# Mutations in a nanobody designed against a Bacillaceae minor capsid protein

Target, a minor capsid protein from Bacillaceae: MDFLDRMMDYIEANVSLYKPMRVGILGDGDSIAIRPTPGTPPDGYLAGGRLRNYPFQILTQHSNAGVAYQTLETITKAIDGLENRAIVSSDGSFVFVKCEVYTTPNFVEVTSQGHHVYTAIYQAELLIEKEV

Starting nanobody, numbered sequentially along the chain: QVQLQESGGGLVQPGGSLRLSCAASGSTFRIIIMGWYRQVPGKERELVATISNEGKTIFADSARGRFTISRGNAKNTVYLQMNNLKPEDTAVYYCWSFEASISGDETWGQGTQVTVSS

Folding the sequences together gives this model.
Amino acid sequence: MDFLDRMMDYIEANVSLYKPMRVGILGDGDSIAIRPTPGTPPDGYLAGGRLRNYPFQILTQHSNAGVAYQTLETITKAIDGLENRAIVSSDGSFVFVKCEVYTTPNFVEVTSQGHHVYTAIYQAELLIEKEV
Amino acid sequence: QVQLQESGGGLVQPGGSLRLSCAASGSTFRIIIMGWYRQVPGKERELVATISNEGKTIFADSARGRFTISRGNAKNTVYLQMNNLKPEDTAVYYCWSFEASISGDETWGQGTQVTVSS
């Protein structure tokens, strides 16, 4: 199920980013990452019938705290409230229903190399096709 | 380091109610979400409900409408009010917390048994 890759494509097309986003973990230096929240099943949580709840997280890391925070705020504004197939699967593995911010940008830490890290958590609702 | 302690589990008849409590201790200032998962032996652990530090909630479909989740005033305690309990709600219920960290650290409680039977 290609939801995170399609969400990343959407963000990169609609938000000016200081670095390309990564799926998984933050890199060294200035970096942006997107990932499922820890423990999330590959297709999210069952929420009724074919509906799945898919929580995911975005992290920003930058030597300038204002840049890390503002980038995450801009991403949040771009994706909070998306609905009605705004994110389109490349292989038909899901239908996008909506996305909402779950926790607004929060400070995480300053790394040993002086980079400021912020995070926000979002929830998406997806319809997942099942084989019979 | 965070530790979670559940309480409030037990035996209840169908249609009954239970309130689960979870207290977090240790380095709790980074916790941004708390909640509850449950597990039946031989099955995957599944979401029941979570609540963020801003009060936003998520429920699994099986819990929506019957269960409510809240945080205590100090925000280090989470409560799950379970109403109209059914035999299929029988499981070990685990408190869960998620920290604002680079690794996205989660912490699990030891679990509390909820049994719904006549």

All structures, and all gains and losses in binding, are computational estimates rather than measurements.

## I to M at position 32

With I to M at position 32, the binder's predicted hold on the target was much weaker. In CDR1, I32 had only grazed target T103, N106 and I121, and the variant had no reliable pose. Such light contacts did not explain so large a loss.

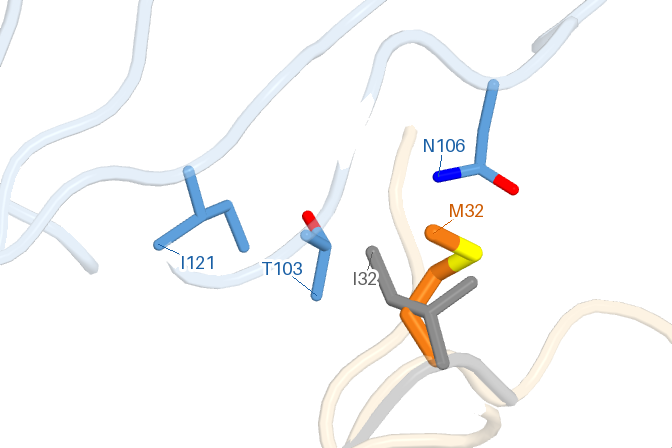
I to M at position 32 on the earlier pose, with the old side chain gray, the new one orange and target T103, N106 and I121 blue. Throughout, dashed lines are the polar contacts of just the one model drawn; the text counts only contacts that most of the models share.

## I to Y at position 102

The variant with I to Y at position 102 was predicted to bind more loosely than the current lead, still the starting design. This CDR3 isoleucine had packed against target E109 and V117, while its backbone hydrogen-bonded to target R35. The variant could not be placed confidently; an aromatic ring may have fitted this site poorly.

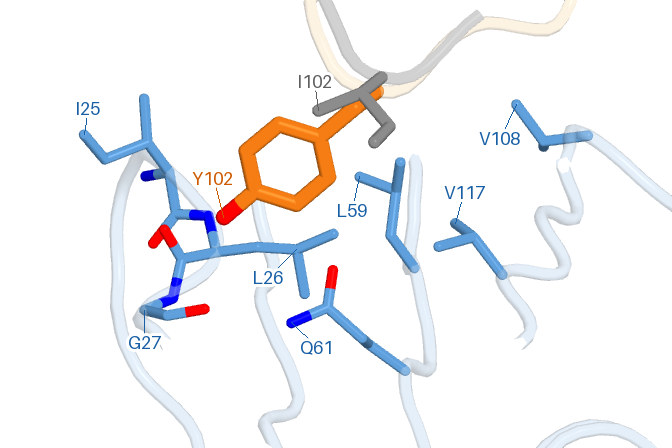
I to Y at position 102 on the earlier pose, with target L26, L59, Q61 and V117.

## R to G at position 30

R to G at position 30 brought a computed loss in affinity. R30 of CDR1 had hydrogen-bonded to the backbone of target V108. The new pose was uncertain, but glycine has no side chain to supply that bond and may also have loosened the loop.

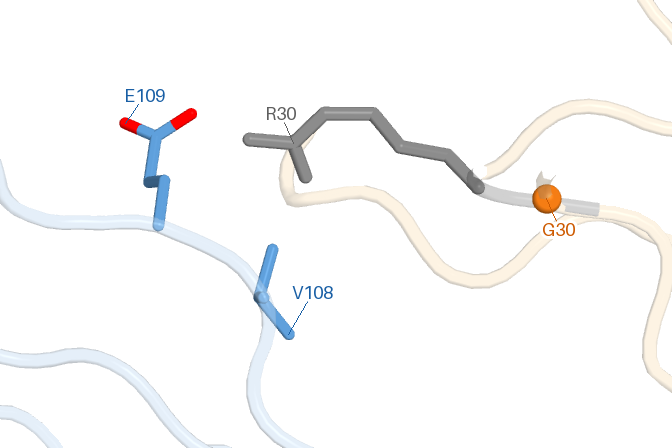
R to G at position 30, with target V108 and E109.

## I to R at position 58

In the predictions, I to R at position 58 probably lowered affinity. I58 of CDR2 had rested against target Y102 and Q123, and no dependable pose emerged with arginine. A long, charged side chain plausibly suited the tyrosine ring less well than a compact hydrophobic one.

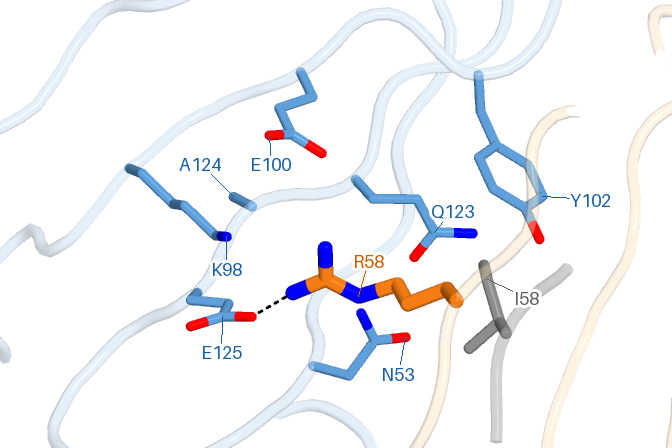
I to R at position 58, with target E100, Y102 and Q123.

## I to S at position 32

With I to S at position 32, predicted binding fell far behind that of the current lead, and the complex was unresolved. Small, polar serine thus fared like flexible methionine. Despite its slight contact with target T103, N106 and I121, the binder's isoleucine may have provided a hydrophobic shape that neither could reproduce.

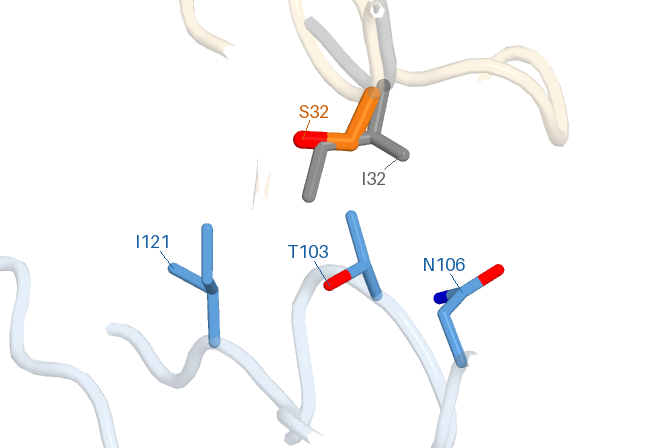
I to S at position 32 on the earlier pose, with target T103, N106 and I121.

## S to W at position 52 and G to A at position 104

With S to W at position 52 and G to A at position 104, the modelled hold on the target was much weaker. S52 of CDR2 had packed on target Y102 and hydrogen-bonded to it through its own backbone, while G104 of CDR3 had brushed target R35 and P38. No credible pose remained. Either larger side chain could have crowded the interface.

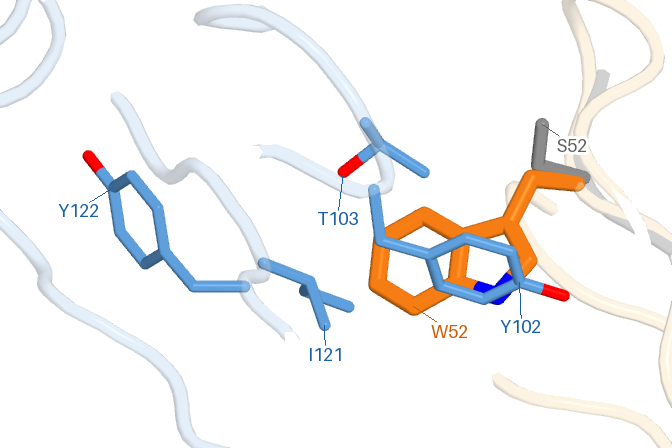
S to W at position 52 on the earlier pose, with target Y102, T103 and I121.

## I to L at position 58 and E to Y at position 106

The variant with I to L at position 58 and E to Y at position 106 was predicted to bind far more tightly, and became the current lead. Binder L58 preserved the packing on target Y102 and Q123. In CDR3, E106 had scarcely reached target P38 and G39, whereas Y106 packed against them. Aromatic rings often lie well on proline and glycine, although neither mutation was tested alone.

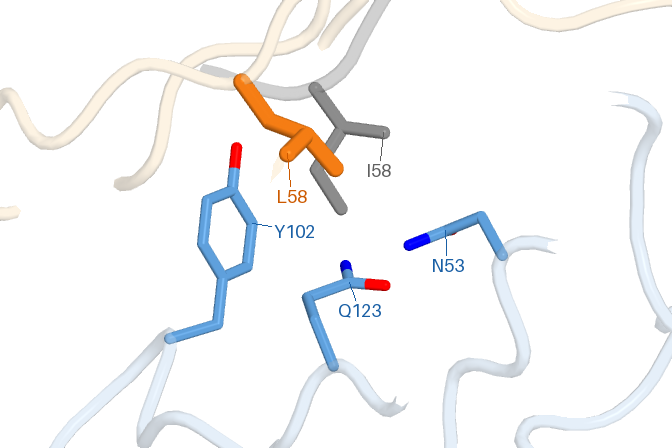
I to L at position 58, with target N53, Y102 and Q123.

## I to Y at position 32, I to R at 33, S to A at 101 and G to F at 104

Combining I to Y at position 32, I to R at 33, S to A at 101 and G to F at 104 gave a large computed loss in affinity. Binder I32 had packed on target I121, and binder I33 on target Y102, T103 and I121. Binder S101 and G104 had made only glancing contacts around target R35. A charge in the hydrophobic CDR1 contact or a ring replacing glycine could have been harmful, but without a trustworthy pose or single mutants the cause stayed open.

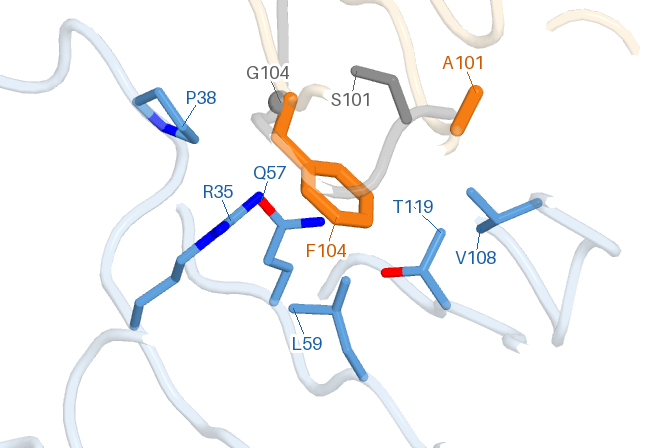
G to F at position 104 and S to A at 101 on the earlier pose, with target R35, P38, Q57 and L59.

## K to V at position 56 and T to I at position 57

Together, K to V at position 56 and T to I at position 57 were predicted to lower affinity. K56 of CDR2 had packed on target Y102, bonded to it through its own backbone, and hydrogen-bonded to the backbone of target V101. Valine kept only the packing, and binder I57 lost threonine's faint contact with target Y102. The missing hydrogen bonds offered a plausible explanation.

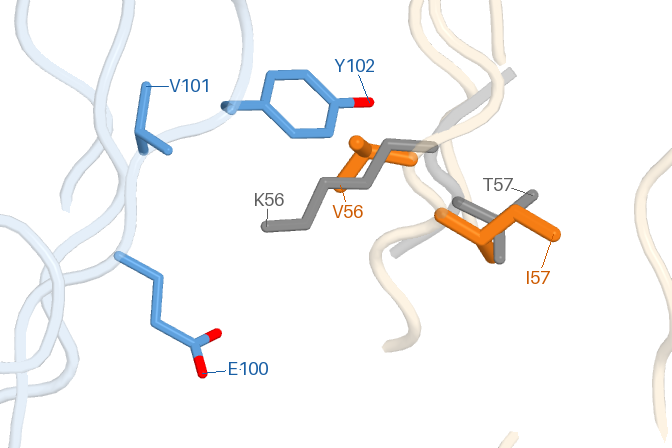
K to V at position 56 and T to I at 57, with target E100, V101 and Y102.

## T to P at position 57

With T to P at position 57, predicted binding surpassed that of the current lead, and the mutation was kept. Proline, like threonine, only skimmed target Y102, so the contacts did not account for the gain. It may instead have stiffened CDR2 in a useful shape.

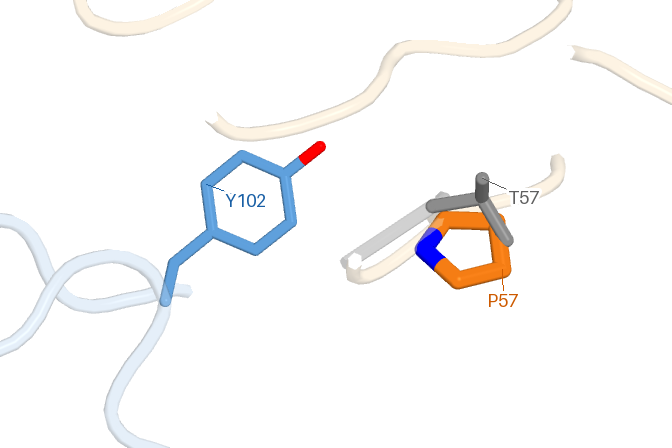
T to P at position 57, with target Y102.

## A to L at position 100

With A to L at position 100, the computed hold on the target was stronger, and this variant became the current lead. A100 of CDR3 had lightly touched target N106, F107, V108 and T119; leucine packed on N106 and V108. The added hydrophobic surface apparently outweighed losses elsewhere: binder N53 stopped hydrogen-bonding to target N106, and binder E54 lost its packing and backbone-directed hydrogen bond at target T104.

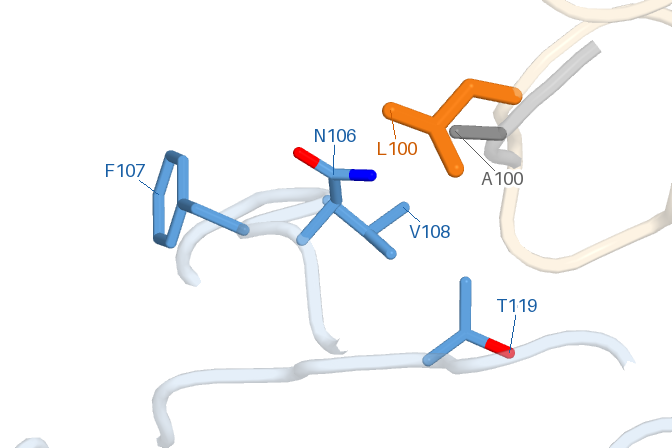
A to L at position 100, with target N106, F107, V108 and T119.

## F to S at position 29, I to F at 32, I to T at 51 and F to L at 98

The variant with F to S at position 29, I to F at 32, I to T at 51 and F to L at 98 was predicted to bind more tightly, and all were carried forward. Binder position 29 made no lasting contact before or after. Binder F32 extended isoleucine's packing on target T103 to N106, T119 and I121, suggesting that a rigid nonpolar ring suited this patch. In CDR2, T51 lost the backbone hydrogen bond to target Y102. In CDR3, L98 kept target P38 but gave up T37 and I121.

Elsewhere, binder N53 regained its bond to target N106, and framework R45 packed on target Y45 and paired backbones with target L46. Binder E44 and L47 lost contacts with target L46, as did binder I33 with target T103. No single mutation could be credited.

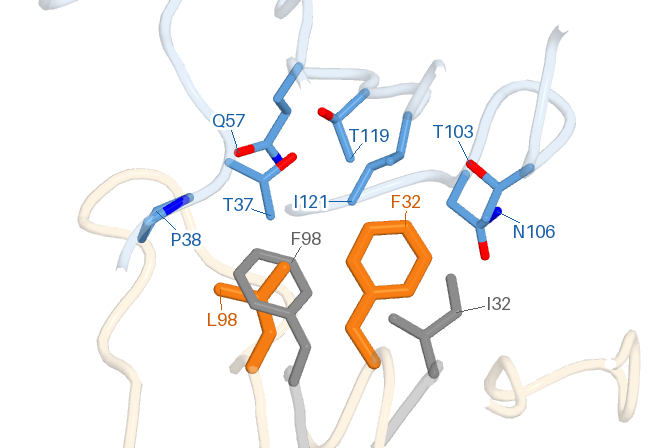
I to F at position 32 and F to L at 98, with target P38, T103, N106, T119 and I121.

## R to E at position 30, I to A at 33, I to P at 102 and Y to F at 106

Combining R to E at position 30, I to A at 33, I to P at 102 and Y to F at 106 caused a large predicted loss in affinity, with no reliable pose. Binder E30 could not donate arginine's hydrogen bond to the target V108 backbone, and A33 offered less surface to target Y102 and I121. Binder P102 lacked the backbone NH that may have served the bond to target R35, while F106 kept a ring for target P38 and G39. Their separate effects were unknown.

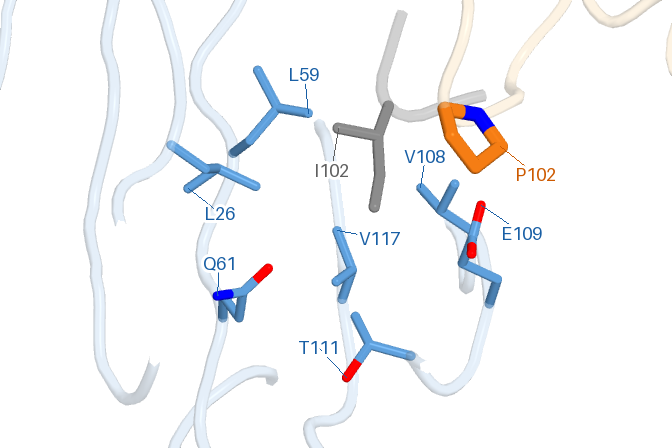
I to P at position 102 on the earlier pose, with target L59, E109 and V117.

## F to P at position 32

According to the calculations, F to P at position 32 probably lowered affinity sharply. Proline retained none of the binder's F32 packing on target T103, N106, T119 and I121, and may have distorted CDR1. Binder R45 and N53 also lost contacts, which new ones from binder R30, I33 and L47 evidently did not offset.

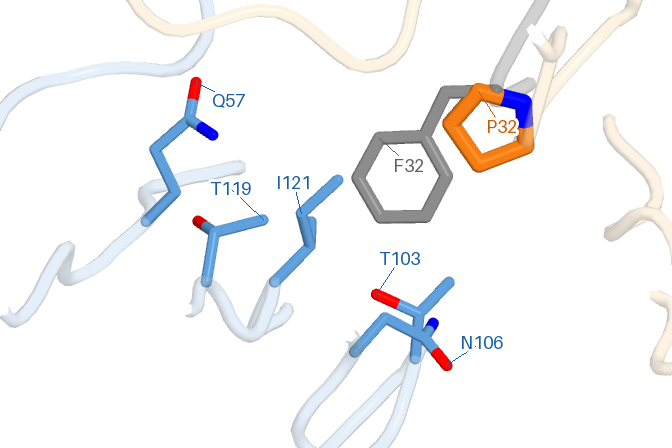
F to P at position 32, with target T103, N106, T119 and I121.

## I to D at position 102

With I to D at position 102, predicted binding trailed far behind that of the current lead. The backbone hydrogen bond to target R35 survived, but packing on target E109 and V117 disappeared, and the aspartate sat near the like charge of E109. Repulsion and lost hydrophobic contact probably both contributed. Binder F32, I33 and R45 also shed packing, while binder E44, L47 and K56 gained contacts.

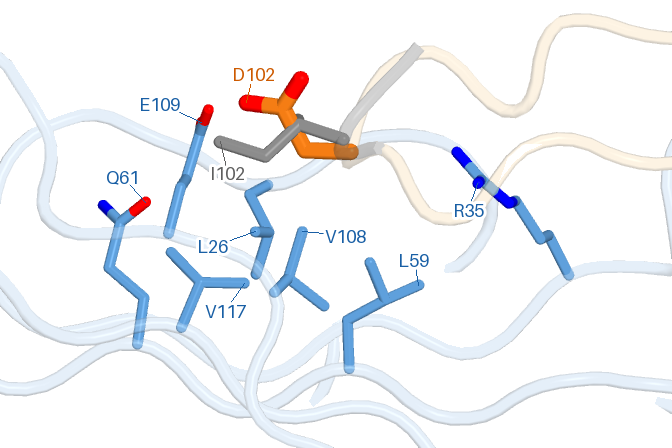
I to D at position 102, with target R35, E109 and V117.

## The final design and what the target favors

The best design differed from the start by S29, F32, T51, P57, L58, L98, L100 and Y106. It had a confidently modelled interface and was predicted to bind far more strongly.

Final nanobody: QVQLQESGGGLVQPGGSLRLSCAASGSTSRIFIMGWYRQVPGKERELVATTSNEGKPLFADSARGRFTISRGNAKNTVYLQMNNLKPEDTAVYYCWSLELSISGDYTWGQGTQVTVSS

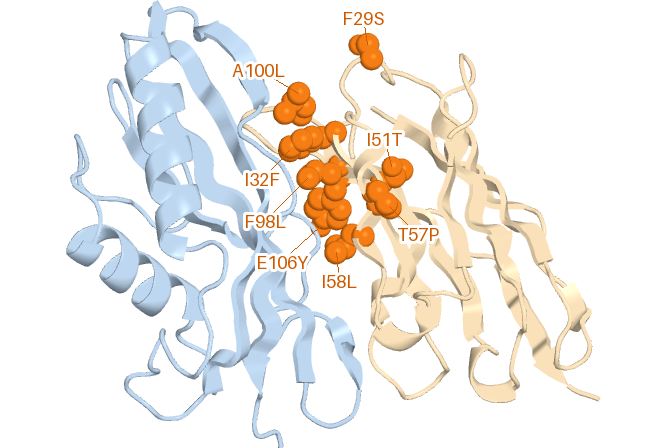
The final complex, with the target pale blue, the binder pale orange and side chains differing from the start as orange spheres.

The predictions favored surrounding target Y102 with hydrophobic I33 and L58 from the binder, plus hydrogen bonds from binder T50, S52 and K56. Proline helped at binder position 57, whereas arginine at 58 did not. Over target T103, N106, T119 and I121, binder position 32 accommodated isoleucine or phenylalanine, while methionine, serine and proline were strongly disfavored. Binder R30 was best left to reach the target V108 backbone.

In CDR3, the predictions favored a branched, nonpolar side chain at position 102 over tyrosine and especially over an acid beside target E109. Leucine helped at binder position 100, although its packing was not evident in the final model. Binder L98 and aromatic Y106 covered target P38, and replacements of binder G104 appeared only in disfavored combinations. Framework residues, never mutated, completed the modelled interface: binder Y37, R45 and W108 packed on target Y45, and binder E44 formed salt bridges with target R52 and K130.